Q: What is the target?

A: It is a Spo0E family sporulation regulatory protein-aspartic acid phosphatase from Tumebacillus, or possibly one domain of it.

Q: Here is the target sequence: MTMTGPVPLKRIEQSLHRMRLAGYQLEGVANQLLNGSSDQRRIGKRLQDVLTVYQEELQKIGYMVEQGDQEPLSQEQLQIGMQVQEAINEISQI

The binder starts as this nanobody: DVQLQASGGGSVQAGGSLRLSCVASQNISDIHILGWYRQVPGSQRERVALILGGKKIYAGSVEGRFTISRDNAKNSIYLQMNNLKPEDSAVYYCRAFLGGSYWGQGTQVTVSS

In silico complex, binder last:
């Protein structure tokens, strides 16, 4: 008997795919920043490091989904996602 | 090329406390992401605590019991571990990110019941 939670497994997988794609696109942005001004390089290094943590977390979530695990995202996982957003916001201030 | 040296591990009875230290070979003031991870034999290294953009993030199994901190003047990262449980037994590693990640050598923590 599969547990039918409020968020379908298909929706979770679709969200993970979009998040991974966004992460790869942001890695490209980080690489471009590394070729820029001193401020841009500082932000690029920070974004690169945050994205490393983000991609590691997405890998763990993907593994949980492959094993049929339907537990909701932990507070830790949500906080990591919020930190990616904060790094993006910091880019807009330069 | 950040070198990290972890220390402070040891043996303690369940309910006890330990404080882990990690000293960096260079100034850590510019390091945005710092963390502690742990590993038991045969398992993948797991994240225990993270300083991320001024926020402190903890694995659910240690929340309320462990505290990560940094002291930039001493180039040091700490993990205060309270109310230790046998399942906290592992080799603990510090990690720092500076346009790439760097790991310390492990320090063994053993919690007996």
């Amino acid at each position: 008997m599969t547990m039918t939670g409020p968020v379908p497994l298909k929706r979770i997988e679709q969200s993970l795919h979009r998040m991974r794609l966004a992460g790869y696109q942001l890695e490209g942005v980080a690489n471009q920043l590394l070729n820029g001004s001193s401020d841009q390089r500082r932000i690029g290094k920070r974004l690169q490091d945050v994205l490393t943590v983000y991609q590691e977390e997405l890998q763990k979530i993907g593994y949980m989904v492959e094993q049929g695990d339907q537990e909701p995202l932990s507070q830790e996982q949500l906080q990591i996602g919020m930190q990616v957003q904060e790094a993006i916001n910091e880019i807009s201030q330069i | 090329d950040v070198q990290l040296q972890a220390s402070g591990g040891g043996s303690v009875q369940a309910g006890g406390s330990l404080r882990l230290s990690c000293v960096a070979s260079q100034n850590i003031s510019d390091i945005h992401i710092l963390g502690w991870y742990r590993q038991v034999p045969g398992s993948q290294r797991e994240r225990v605590a993270l300083i991320l953009g001024g926020k402190k993030i903890y694995a659910g199994s240690v929340e309320g019991r462990f505290t990560i901190s940094r002291d930039n003047a001493k180039n040091s990262i700490y993990l205060q571990m309270n109310n230790l449980k046998p399942e906290d037994s592992a080799v603990y590693y510090c990690r720092a990110f500076l346009g790439g990640s760097y790991w310390g050598q492990g320090t063994q923590v053993t919690v007996s019941s």

Where do they meet?

A: The site is helical, with nonpolar target residues V50, V53 and I80 among charged ones such as R46, D49, E56 and E76. All three binder CDR loops reach it, as does framework residue R47. Numbering is sequential along each chain, not by an antibody scheme. All structures and outcomes here are computed, and none has experimental support.

Q: What does L52S in CDR2 do?

A: The modelled interface deteriorates, so the starting design remains the reference, the best so far. Binder L52 rests against target I80 and Q83, whereas the serine candidate cannot be placed reliably. Losing nonpolar bulk is the likely cost.

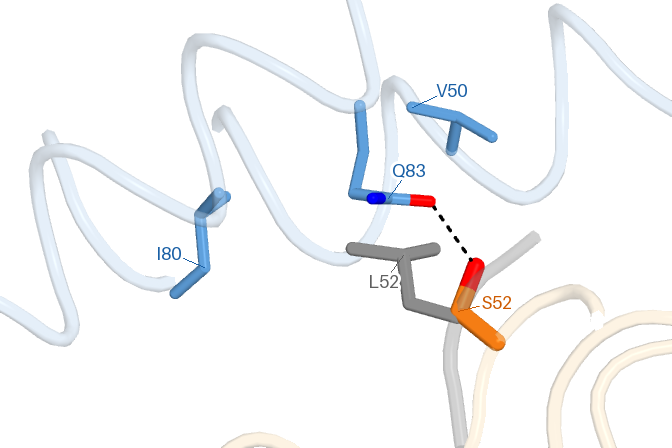
L52S is shown with the old side chain gray, the new one orange, and target V50, I80 and Q83 blue. Dashes in these pictures mark polar contacts in a single prediction; the text goes by what most predictions agree on, which may be fewer bonds.

Q: And F97M in CDR3?

A: Predicted affinity is higher, and this candidate becomes the reference. Methionine lies against target D49, T52 and V53, just as phenylalanine does. The contacts alone do not explain the gain, though a flexible chain may fit the helix more closely than a rigid ring.

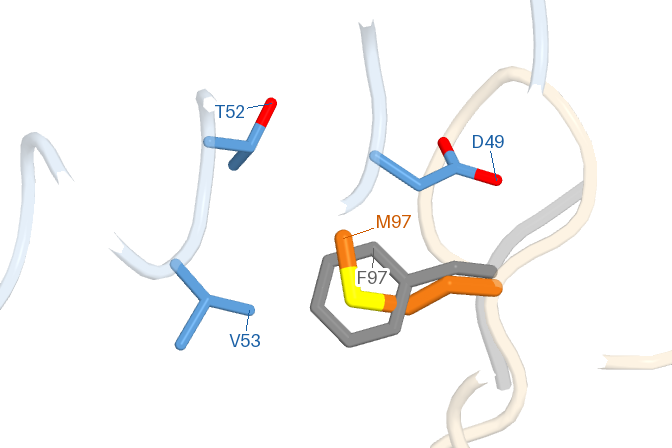
F97M appears beside target D49, T52 and V53.

Q: How does G100S fare in the same loop?

A: It is strongly disfavored by the calculation and is dropped. The backbone of binder G100 hydrogen-bonds to target D49, and with serine no dependable arrangement emerges. The loop may need glycine's small size or backbone freedom.

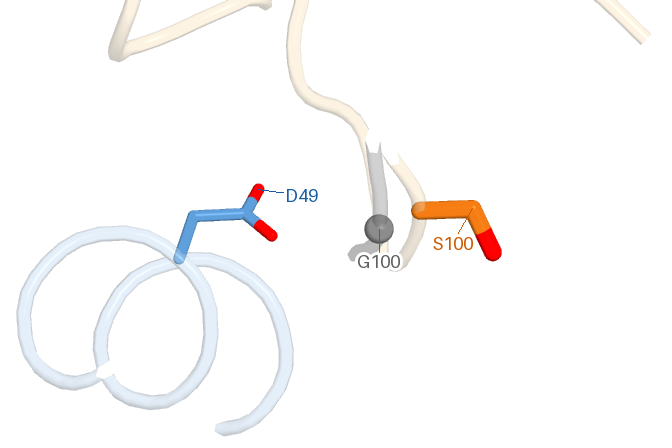
G100S is drawn with target D49.

Q: What about K55R in CDR2?

A: It is predicted to be harmless but no help, so the reference keeps lysine. K55 only grazes target Q83, while arginine leans on and hydrogen-bonds to Q83 and forms a salt bridge with target E86. Perhaps the cost of shedding water offsets these polar contacts.

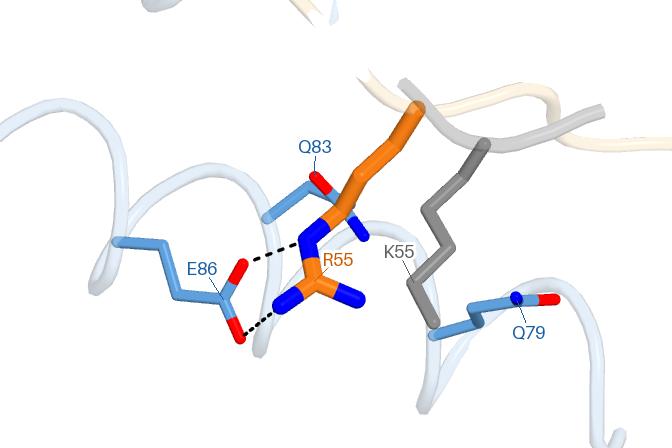
K55R is seen with target Q79, Q83 and E86.

Q: What happens with M97H in CDR3?

A: Predicted affinity is much lower, and M97 stays. Its contact with target D49, T52 and V53 gives way to an uncertain placement. Since phenylalanine also fits here, histidine's polarity is a likelier problem than its ring.

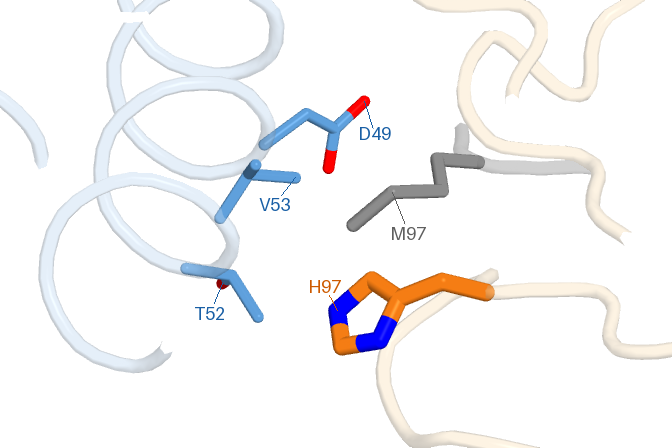
M97H is shown near target D49, T52 and V53.

Q: And I33H in CDR1?

A: The modelled interface deteriorates sharply, so isoleucine is retained. Binder I33 sits against target D49, V50 and V53, but the candidate finds no convincing fit. A polar ring probably suits those valines poorly.

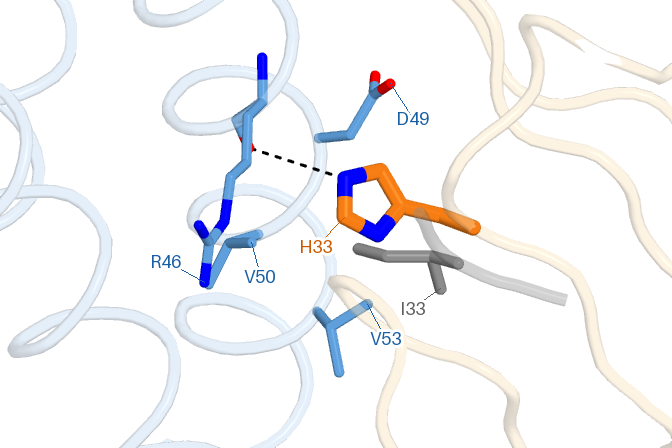
I33H appears with target R46, D49, V50 and V53.

Q: What comes of R95N in CDR3?

A: It is predicted to be harmful and is set aside. Binder R95 forms a salt bridge with target E56; with asparagine, the complex is poorly defined. A short, neutral side chain cannot supply that charge pairing, which plausibly explains the loss.

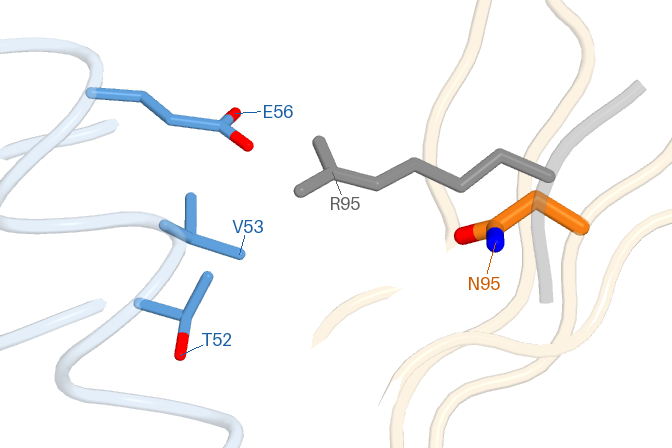
R95N is drawn beside target T52, V53 and E56.

Q: Suppose CDR2 takes L52F, G53Q and I57W together?

A: The calculation strongly disfavors the set, and the reference stands. Binder L52 meets target I80 and Q83, binder I57 meets target E76 and Q79, and G53 has no lasting partner. The candidate has no trustworthy placement. Added bulk may crowd the interface, but no single edit can be blamed.

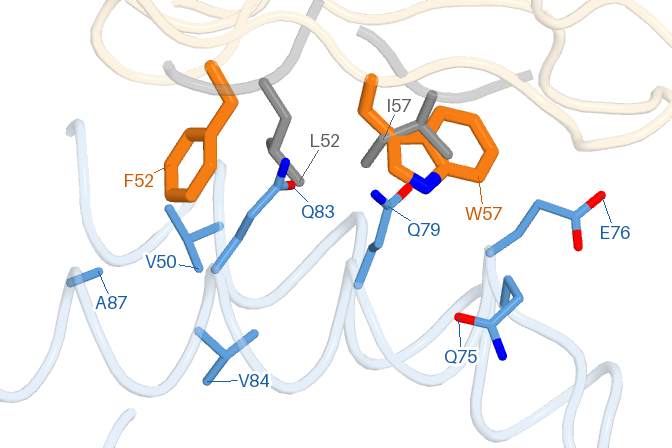
L52F and I57W are shown among target residues including V50, E76, Q79, Q83 and V84.

Q: How about I33Y in CDR1 with G53S and I57V in CDR2?

A: Predicted affinity is far lower, and none is kept. The binder's position becomes uncertain. Tyrosine may be too large where I33 meets target V50 and V53, valine may fall short of target E76 and Q79, or serine may restrict the loop; these effects cannot be separated.

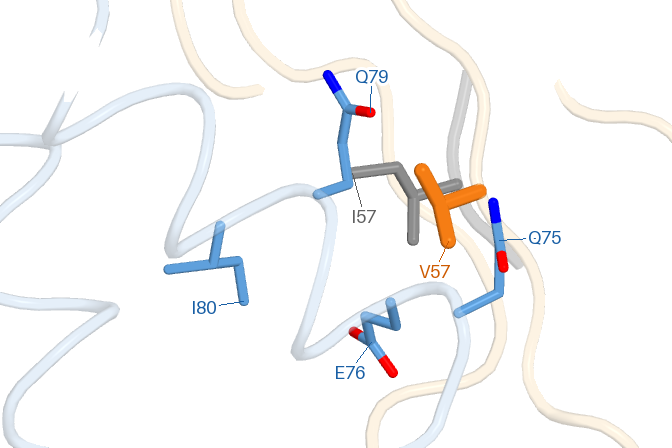
I57V is pictured with target Q75, E76, Q79 and I80.

Q: And L52E and Y58Q in CDR2, plus G99T in CDR3?

A: This candidate is disfavored by the calculation and is not adopted. In the reference, L52 contacts target I80 and Q83, Y58 brushes target E76, and the G99 backbone hydrogen-bonds to target D49. No reliable geometry replaces these contacts. A charge near I80 or a stiffer CDR3 could contribute.

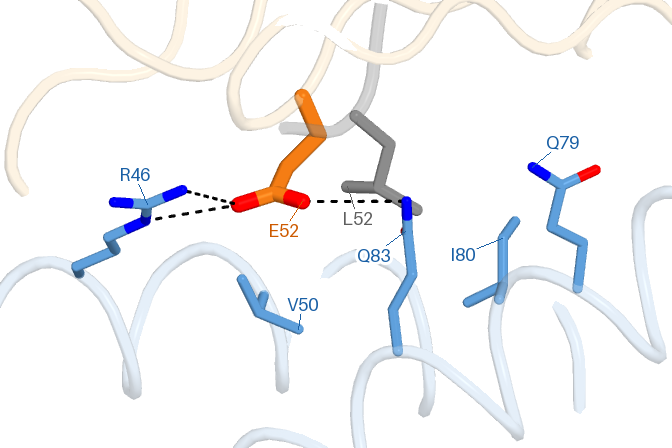
L52E appears among target R46, V50, Q79, I80 and Q83.

Q: What does H32N do in CDR1?

A: The modelled interface improves, making this the new reference. Histidine lies against target R46; asparagine keeps that contact and also touches and hydrogen-bonds to target D49. Elsewhere, binder R47 gains contact with target I80. The compact amide seems well placed to donate a hydrogen bond to the aspartate.

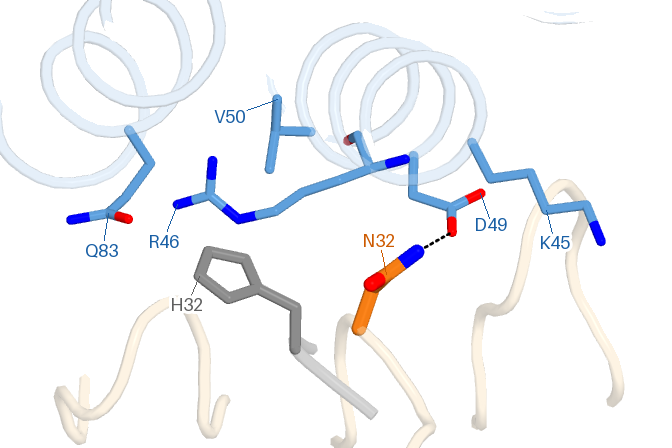
H32N is shown with target K45, R46, D49, V50 and Q83.

Q: What of I31F in CDR1 with G54T and K55R in CDR2?

A: Together they are predicted to be very harmful and are discarded. Binder I31 and G54 have no consistent target contact, and K55 only skims target Q83, so the old contacts do not explain why this candidate cannot be placed with confidence. An altered loop shape is one possibility.

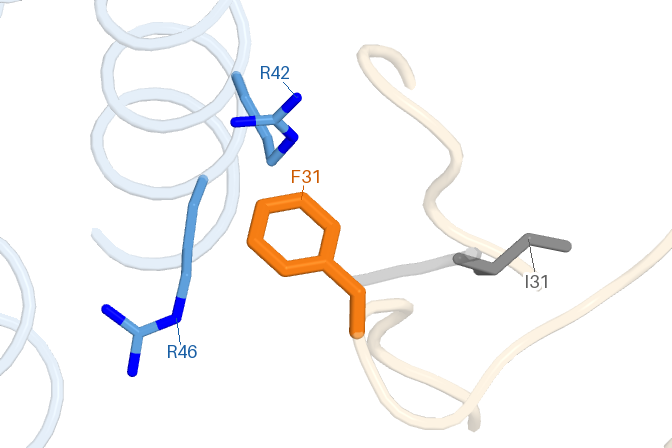
I31F is laid onto the earlier design's pose, beside target R42 and R46.

Q: And G99R in CDR3?

A: Predicted affinity is much lower, so glycine stays. The G99 backbone hydrogen-bonds to target D49, and although arginine carries a complementary charge, it yields no credible arrangement. As at binder position 100, backbone geometry may be what matters.

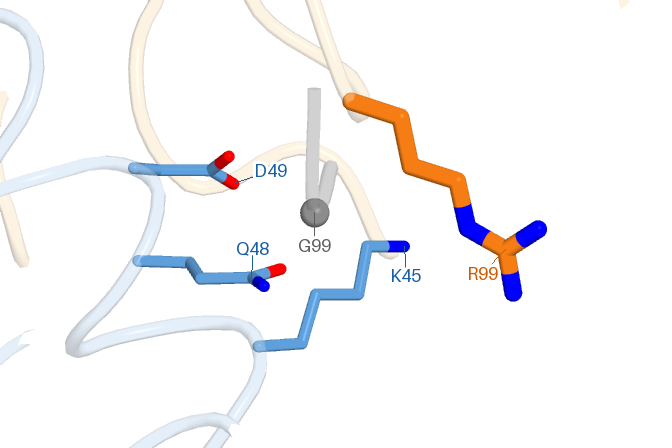
G99R is drawn near target K45, Q48 and D49.

Q: How does K56T in CDR2 compare?

A: The modelled interface is about as good as before, and the reference is unchanged. Neither lysine nor threonine holds a steady contact with the target, which fits that indifference.

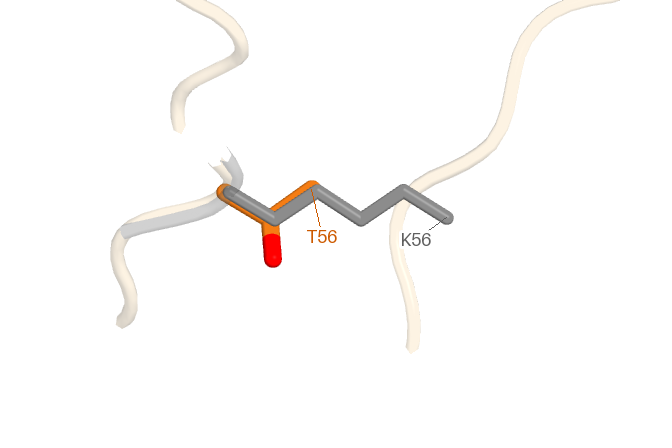
K56T is shown with no target residue close enough to draw.

Q: And Y58F in the same loop?

A: The calculation neither favors nor disfavors it, and it is not carried forward. Either ring makes only glancing contact with target E76, so the tyrosine hydroxyl appears to add little.

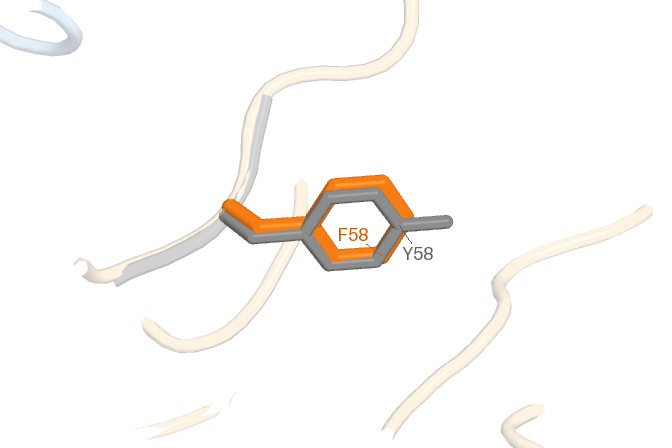
Y58F appears without any target residue in drawing range.

Q: What about I33R, G53S and R95Y, one in each CDR?

A: The modelled interface deteriorates greatly, and the reference holds. Binder I33 now rests on target D49 and V50, G53 grazes target R46 and Q83, and R95 pairs with target E56. The candidate's placement is unresolved. Putting charge at binder position 33 and removing it at 95 are both suspects, given the earlier single edits there.

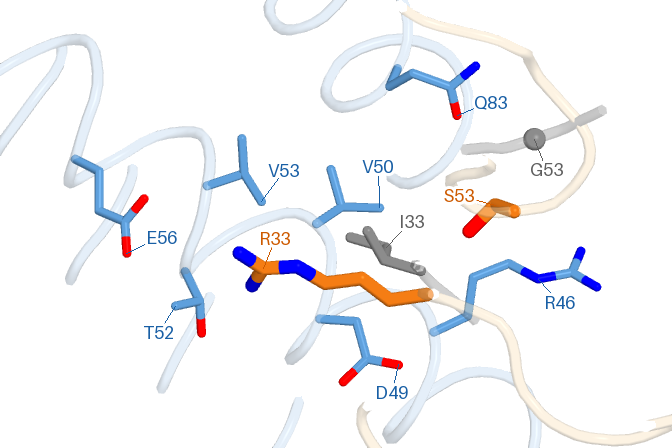
I33R and G53S are seen with target residues including R46, D49, V50, V53 and Q83.

Q: What about I31F in CDR1 with L52F and A59P in CDR2?

A: Predicted affinity is much higher, and all three enter the reference. Binder L52 by now contacts only target Q83, whereas F52 spreads across target V50, V53, Q83 and V84. P59 settles against target E76, which alanine hardly reaches, and F31, like I31, has no steady partner.

Elsewhere, binder K55, I57 and L98 gain contact with target Q83, I80 and K45, respectively. Binder I33 leaves target V50, and binder R47 loses its close fit against target E76 and I80, though its salt bridges persist. A ring covering the valines is an attractive explanation, but the edits share the credit, and L52F and I31F each also occur in a strongly disfavored combination.

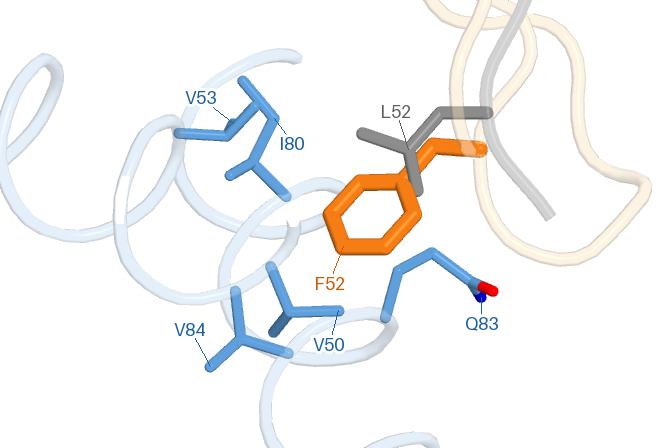
L52F is pictured among target V50, V53, I80, Q83 and V84.

Q: What does G54T in CDR2 do alone?

A: Predicted affinity is about level, so the reference keeps G54. Threonine brushes target Q83, where glycine has no regular contact. Binder F31 and I33 pick up target R46 and V50, respectively, while N32 loses target R46 and D49, hydrogen bond included. The gains and losses may cancel.

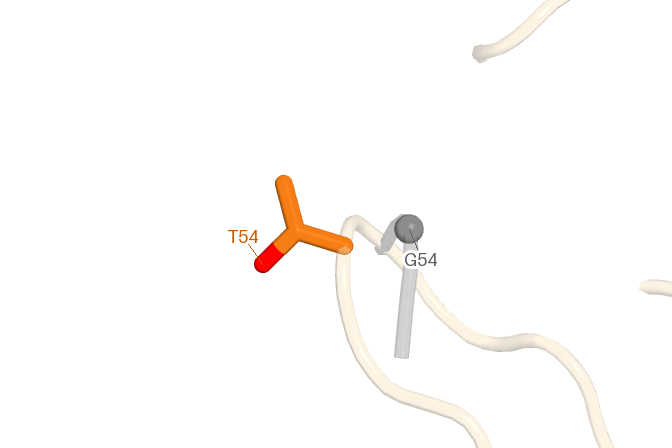
G54T is displayed with no target residue near enough to include.

Q: And L34V in CDR1 with K55R and Y58F in CDR2?

A: The set is predicted to be very harmful and is left out. Binder position 34 still lacks a steady partner, and 58 still skims target E76. R55 only grazes target Q79 and Q83, whereas lysine rests on Q83. Binder I33 regains target V50, but L50 and I57 lose target I80, and F52 loses target V84. That weaker nonpolar contact may explain the result. K55R and Y58F are each neutral on earlier references, but this does not isolate L34V as the cause.

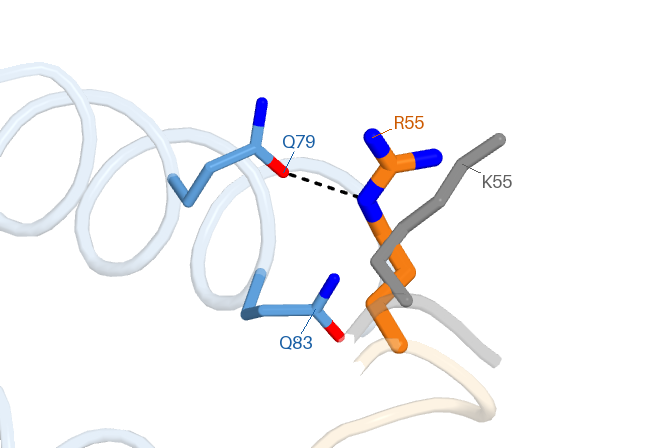
K55R is shown next to target Q79 and Q83.

Q: Which design is best overall?

A: It carries I31F, H32N, L52F, A59P and F97M. Its interface is confidently modelled, and its predicted affinity is far higher than the starting design's.

Its sequence is: DVQLQASGGGSVQAGGSLRLSCVASQNISDFNILGWYRQVPGSQRERVALIFGGKKIYPGSVEGRFTISRDNAKNSIYLQMNNLKPEDSAVYYCRAMLGGSYWGQGTQVTVSS

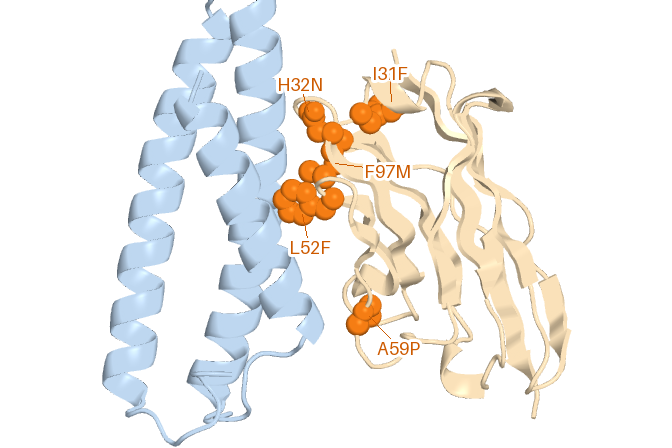
The whole final complex has the target in pale blue, the binder in pale orange, and side chains that differ from the start as orange spheres.

Q: What does this target want from a binder?

A: The predictions favor well-fitted nonpolar side chains over target V50, V53, I80 and V84. On the binder, that means isoleucine at 33, methionine at 97, L50 and I57 against target I80, and phenylalanine at 52 when accompanied by F31 and P59.

They also favor polar partners for the target's acidic residues. Target D49 hydrogen-bonds with the small amide of binder N32 and the backbone of L98, G99 and G100. Binder R95 forms a salt bridge with target E56, and binder R47 with target E57 and E76, despite the like charge of target K60 nearby.

The calculation disfavors histidine at binder positions 33 and 97, serine at 52, loss of R95, and the replacements tried for G99 and G100. Single edits at binder positions 54, 55, 56 and 58 make little predicted difference, even where they add contacts, but cannot be assumed harmless in combination.